# Fitting a nanobody to a sulfurtransferase surface

How does a binder grip a surface that mixes charged, aromatic and backbone groups? This site on a Hyphomicrobiales sulfurtransferase joins an N-terminal helix to a C-terminal stretch that runs from helix into loop. Burying its polar groups costs them their water, so a nanobody must offer replacement partners while covering the greasy parts.

Target sequence: MHADELTPEQAWHALVDRPSARLVDVRTEPEWLYVGEPDIAGTSKPLLKICWHVFPTMTVNEGFIDQLRASASPDDMLLFLCRSGGRSLAAARAAAAAGYRHAYSIAGGFEGPVDERGHRSTREGWKFAGLPWKQP

Starting nanobody: QVQLVESGGGLVQAGGTLKLSCAASGSTSGIGYMAWYRQAPGKQRELVASIFRSGRILYADSVKGRFTISKDNAENTLYLRMNSLKPEDTAVYYCKATVPRRGGTAEYWGQGTQVTVSS

Structure prediction before any mutation:
């Protein structure tokens, strides 16, 4: 395991166990709407939705850190989630540079990487792990 | 639908052992994640141990080394073997299971079984 990464299973345990743990979904609005989202209602914590890339241009969200500061304190354990791990790693590194001492990327993201047949959620990710999720 | 029924709770002296069972019935072939939770009087429900679809097992820090979670896939039964029980383990223990469905995940809970540990 990379030092700044957690598996979806580890992230889930942290969310349930630690009052300071926060899940930050850094995907885009179309992904939240059409792919679905983690369902963390059982933790009594809100899902924080702060895009790393701005749809449709897919440029980095220059307001990311300001939006993060509005929703989380520097001492919180931040668990960043994207589709398959790339954006969430970038987001975790940006948060760490901004003074968030406990910033982690969730390995495999929500859907996981594409396999040899072009399918996701067959090897890793939130959905593959069997964790709660929903789609509007 | 999935139905979960816990059993095996009871009164035990500190240092004792109990084994809890959670029998799953109904449409069980899709169960992905199973866990034990507990709730002590006046406290919020807390996670005790989990078995994930991957086969990975995780424990809460307060029970590591004392409790063992296992699953019998043929019988669709989840177990929690609790050794070295302490009074602070007193709680109602609940079984939870998730099942994938179109557009998300369905969550199911049992009714709970009481564990009381006397000093």

All complexes here are computer models, and the outcomes are predictions drawn from them, not measurements. Numbering is sequential along each chain, without an antibody scheme. Each candidate mutates the nanobody and is compared with the baseline, the best design so far.

## CDR2 and the surrounding loops

Q: How does Tyr33Trp + Ser54Leu + Gly104Gln fare?

A: It scores far below the baseline. Tyr33 in CDR1 and Ser54 in CDR2 originally hydrogen-bond to target Trp12 and Glu9, respectively, while Gly104 in CDR3 grazes the C-terminal loop. The candidate has no reliable placement. Lost hydroxyls or added bulk could be responsible.

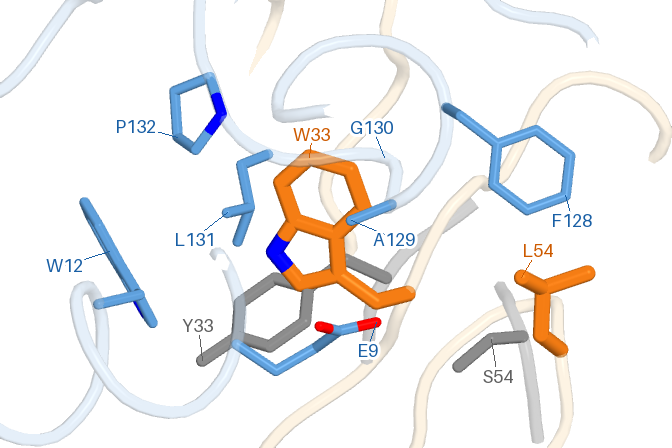
Tyr33Trp + Ser54Leu overlaid on the baseline pose near Glu9 and Trp12, with old side chains gray, new ones orange and target residues blue. Only one of the repeated predictions is pictured each time, with dashes for its possible hydrogen bonds; the description keeps to bonds found in a majority of the models.

Q: What about Ser50Gly + Arg53Gly + Gly104Lys?

A: This is computed to be unfavorable. Glycine removes the hydroxyl with which CDR2's Ser50 bonds to target His13, and the Arg53 side chain that brushes target Phe128 and Ala129. With no trustworthy pose, the mutations' effects cannot be separated.

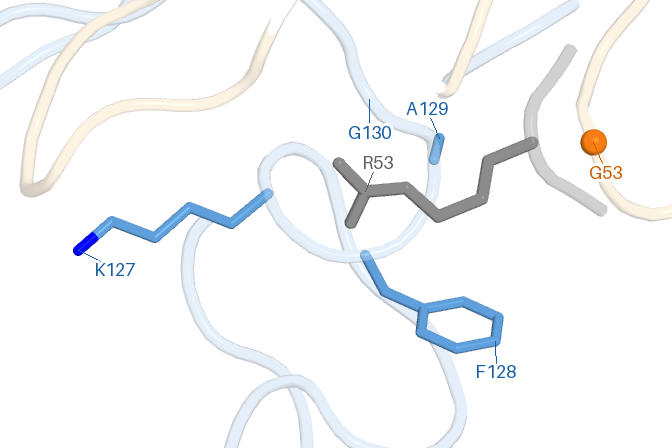
Arg53Gly overlaid on the baseline pose beside target Phe128 and Ala129.

Q: What comes of Ser50Gly + Arg56Ile + Glu107Leu?

A: A much weaker binder is expected, and its position is uncertain. Besides losing the Ser50 hydroxyl, it puts hydrocarbon in place of Arg56, which lies against target Glu9, and of CDR3's Glu107, against target Pro132. Removing a positive charge beside glutamate plausibly contributes.

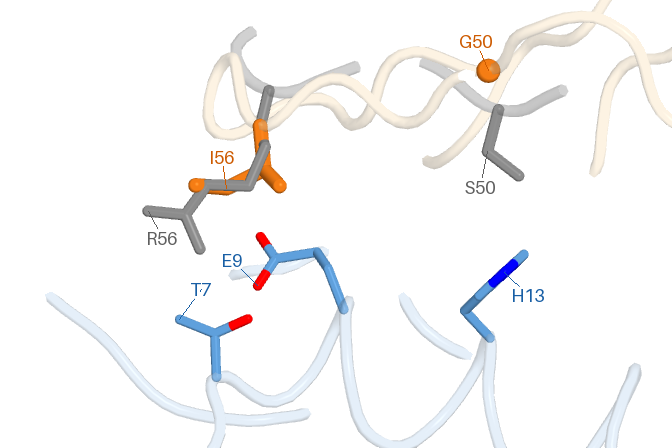
Arg56Ile + Ser50Gly near target Thr7, Glu9 and His13.

Q: And Ser50Asn + Leu58Thr + Thr105Ile?

A: The candidate scores far below the baseline, without a dependable pose. It disturbs Ser50's bond to target His13, Leu58's cover over target Glu9, Gln10 and His13, and Thr105's hydrogen bonding to target Trp133. Isoleucine keeps threonine's branching but lacks its hydroxyl.

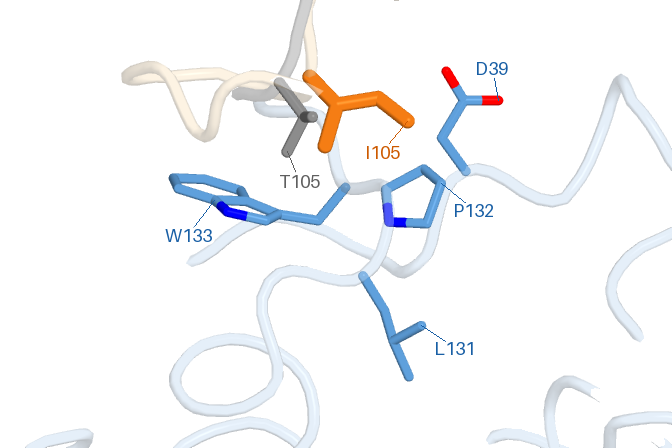
Thr105Ile overlaid on the baseline pose by target Pro132 and Trp133.

Q: How does Tyr33Val + Thr98Leu + Gly103Tyr compare?

A: It scores about level, and the baseline stays. Hydrogen bonds from binder positions 33, 50, 98 and 103 disappear. Instead, Val33 touches target Leu131, Leu98 meets target Trp12, and framework Tyr37 reaches target Val16. Hydrophobic contact may offset the polar losses.

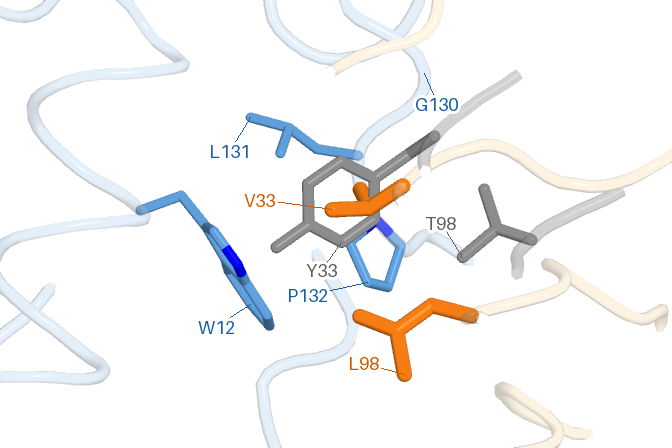
Tyr33Val + Thr98Leu near target Trp12, Gly130 and Leu131.

Q: What does Phe52Asp do alone?

A: It is computed to be strongly unfavorable. The CDR2 ring sits among target Glu9, Trp12, His13 and Leu131. Aspartate yields no convincing complex, probably because it brings negative charge into a partly greasy spot beside a glutamate.

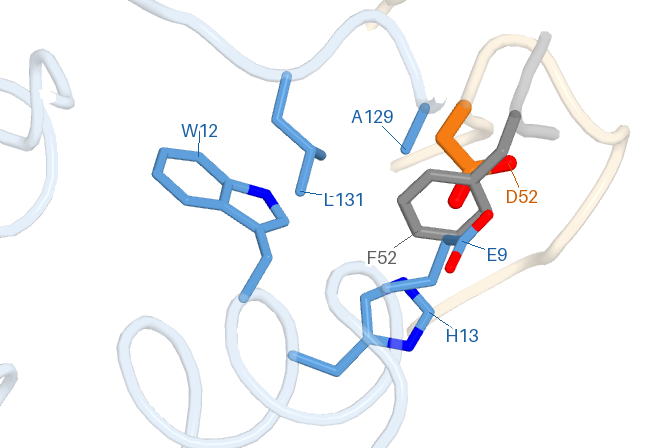
Phe52Asp among target Glu9, Trp12, His13 and Leu131.

## CDR1 and the flanks of CDR2

Q: What is the effect of Gly32Arg?

A: A stronger binder is expected, and it becomes the baseline. Glycine at this CDR1 position makes no lasting contact, whereas arginine reaches target Gly130. The added surface apparently outweighs the loss of Ser54's hydrogen bond to target Glu9.

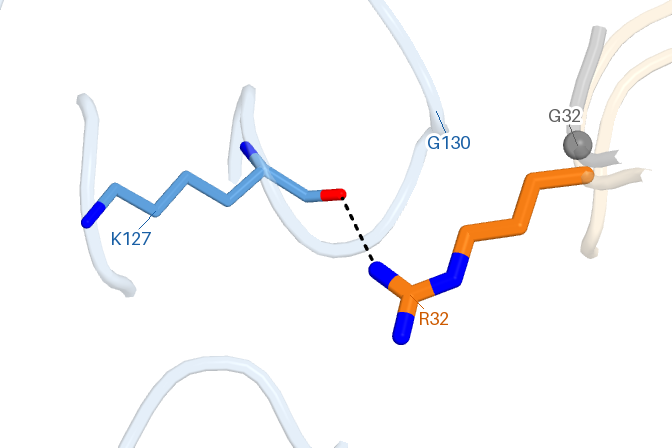
Gly32Arg beside target Lys127 and Gly130.

Q: How does Tyr59Thr fare?

A: It scores far below the baseline and cannot be placed reliably. CDR2's Tyr59 only skims target His13, so contacts do not explain the result. The ring might support the nanobody's own structure.

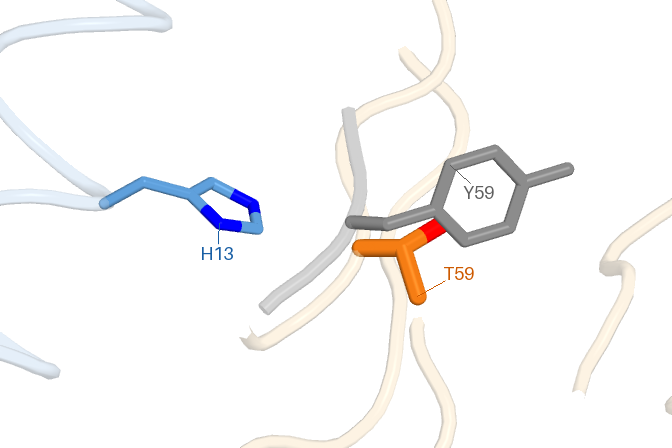
Tyr59Thr near target His13.

Q: What about Arg32Gly + Leu58Tyr + Arg101Leu?

A: This is computed to be highly unfavorable, with no settled pose. It removes the arginine that meets target Gly130 and puts a larger ring where Leu58 meets the N-terminal helix, possibly crowding it. CDR3's Arg101 has no steady contact to lose.

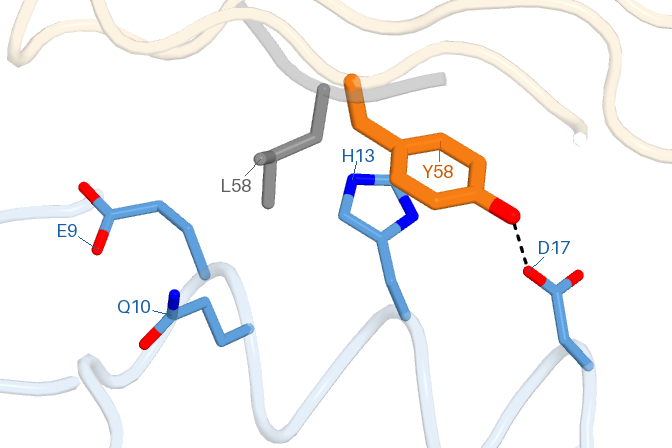
Leu58Tyr by target Glu9, Gln10, His13 and Asp17.

Q: What follows from Arg53Ile?

A: It scores far above the baseline and replaces it. Isoleucine gives up arginine's hydrogen bond to the target Phe128 backbone but stays against that residue, and binder Arg32 takes over the bond. Tyr33 also gains target Leu131, and Arg56 target Thr7. A compact hydrocarbon likely suits this aromatic neighbor better than a flexible, charged chain.

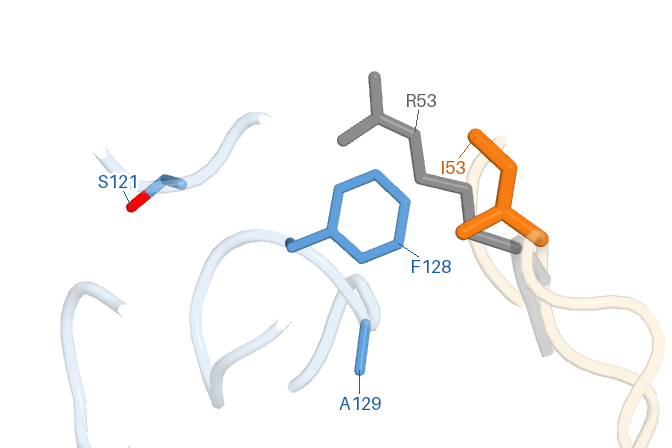
Arg53Ile near target Ser121, Phe128 and Ala129.

Q: How does Phe52Ala + Ser54Thr + Arg101Gly compare?

A: The set is computed to be favorable and is carried forward. Phe52 by now touches only target Glu9, as does alanine. Thr54 bonds to Glu9 like serine and adds contact with target Phe128 and Ala129, plausibly through its methyl group. Beside Gly101, binder Arg102 gains a backbone hydrogen bond to target Gln135. The bonds from Arg32 to target Phe128 and Tyr33 to target Trp12 lapse. No mutation can be credited individually.

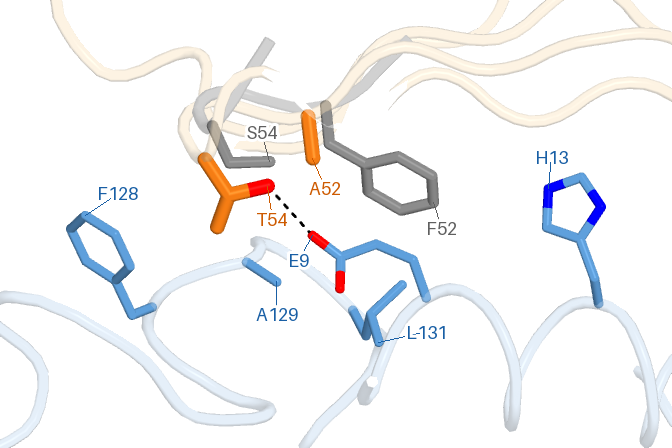
Phe52Ala + Ser54Thr near target Glu9, Phe128 and Ala129.

## CDR3 and the contacts along the helix

Q: What comes of Thr98Asn + Gly103Arg + Gly104Ser?

A: This candidate is expected to be a stronger binder and becomes the baseline. Asn98 preserves the hydrogen bond to the target Gly130 backbone, and Arg103 the backbone pairing with target Gln135. Ser104 rests against target Lys134, which glycine merely grazes. Replacing glycines may also steady CDR3.

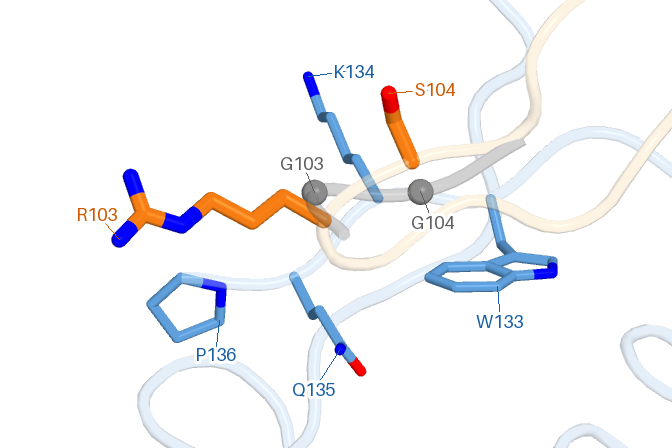
Gly103Arg + Gly104Ser along target Trp133 to Pro136.

Q: And Ser50Ile?

A: It scores far below the baseline, with no credible pose. Isoleucine cannot make serine's hydrogen bond to target His13, and its branched bulk may not fit there.

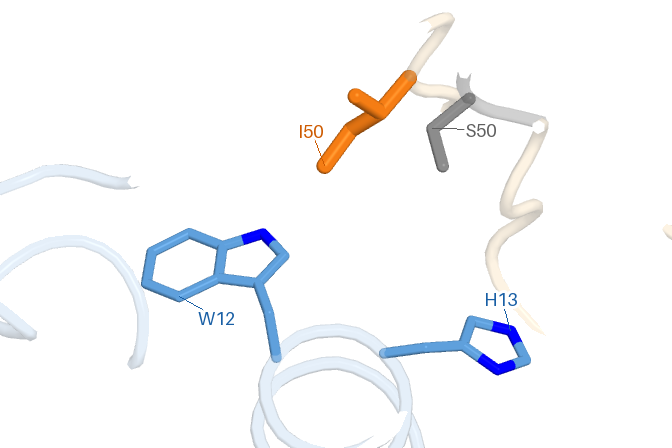
Ser50Ile beside target Trp12 and His13.

Q: How does Thr54Pro + Arg103Phe + Ser104Arg fare?

A: It is computed to be unfavorable. Phe103 adds contact with target Pro136, and Arg104 forms a salt bridge with target Asp39. However, Pro54 loses target Ala129 and the bond to Glu9, while binder Glu107 comes close to the like-charged Asp39. These costs seem to outweigh the gains.

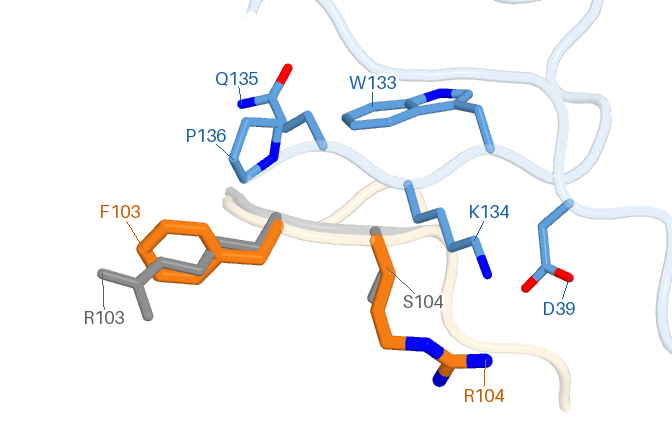
Arg103Phe + Ser104Arg near target Asp39, Lys134 and Pro136.

Q: What about Tyr33His + Ser104Asp + Glu107Asp?

A: A much weaker binder is expected, and no clear pose emerges. A smaller, more polar ring replaces Tyr33 over target Gly130 and Leu131, while aspartates replace the residues touching target Lys134 and Pro132. Any attraction between binder Asp104 and that lysine appears insufficient.

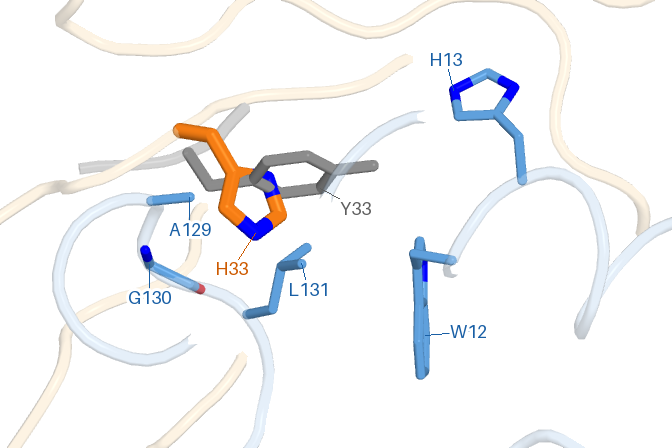
Tyr33His overlaid on the baseline pose near target Trp12, Gly130 and Leu131.

Q: What does Ser50Ala do?

A: It scores below the baseline. Removing just the hydroxyl ends this position's contact with target His13, and binder Leu58 loses that histidine too. Together with the other substitutions here, this suggests that both small size and hydrogen bonding matter.

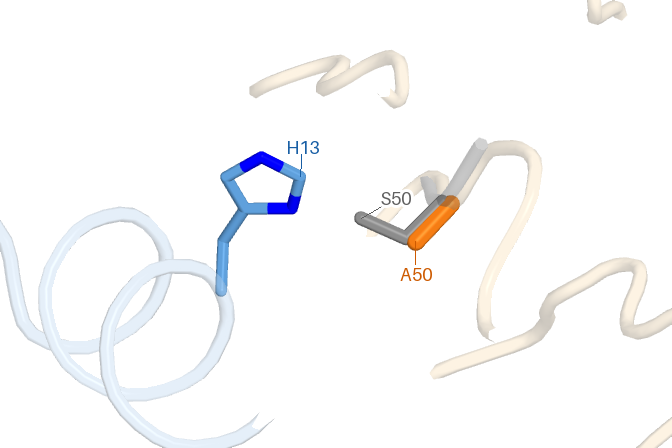
Ser50Ala beside target His13.

Q: What is the effect of Thr105Phe?

A: It is computed to be strongly unfavorable. The ring spreads across target Gly130 to Trp133, but threonine's hydrogen bonds to Leu131 and Trp133 vanish, including the backbone pairing. Binder Arg32 and Ser104 also lose contacts. Broad coverage seems a poor substitute for satisfying this loop's polar groups.

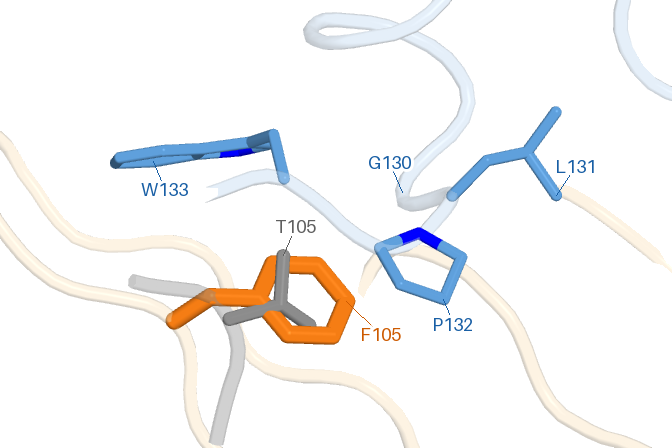
Thr105Phe against target Gly130, Leu131, Pro132 and Trp133.

Q: How does Ala52Phe + Leu58Ile + Asn98Thr compare?

A: A weaker binder is expected. Ile58 and Thr98 keep their predecessors' contacts, and Phe52 adds target Leu131. Yet binder Tyr33 loses Leu131 and Thr54 loses target Ala129. The ring may displace its neighbors, though its effect is not isolated.

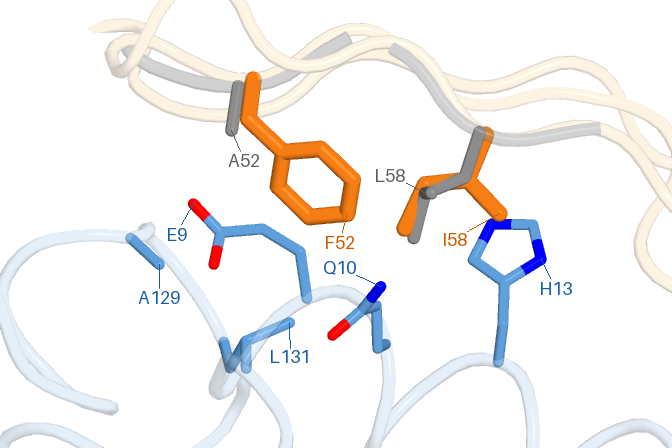
Leu58Ile + Ala52Phe near target Glu9, His13 and Leu131.

## What this target wants from a binder

The best design carries Gly32Arg + Phe52Ala + Arg53Ile + Ser54Thr + Thr98Asn + Arg101Gly + Gly103Arg + Gly104Ser. It scores far above the start, with a confidently modeled interface.

Final nanobody: QVQLVESGGGLVQAGGTLKLSCAASGSTSGIRYMAWYRQAPGKQRELVASIAITGRILYADSVKGRFTISKDNAENTLYLRMNSLKPEDTAVYYCKANVPGRRSTAEYWGQGTQVTVSS

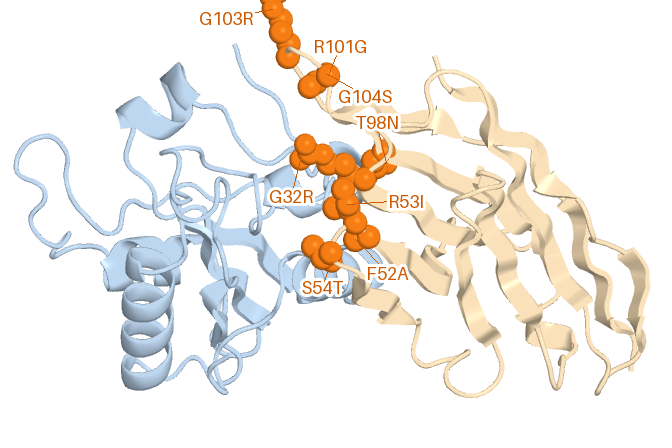
The final complex, with the target pale blue, the binder pale orange and side chains differing from the start as orange spheres.

Along the N-terminal helix, the predictions favor a small hydroxyl at binder position 50 for target His13, with leucines at 47 and 58 covering the surface nearby. Target Glu9 is met by Thr54's hydroxyl and Arg56's positive charge, with a small Ala52 alongside, although these choices are supported only in combination.

Along the C-terminal stretch, they favor hydrophobic Ile53 against target Phe128 and the long reach of Arg32 to target Gly130, each supported by a single mutation. Binder Tyr33 covers target Leu131, and polar Asn98 bonds to the Gly130 backbone. CDR3 hydrogen-bonds along the target loop, through Thr105 to Leu131 and Trp133 and through the backbone at 102 and 103 to Gln135.

The predictions argue against negative charge at binder position 52, bulk or loss of the hydroxyl at 50 and 105, and replacing Tyr59 with threonine. Added hydrophobic contact appears most useful where the target's polar groups keep their partners.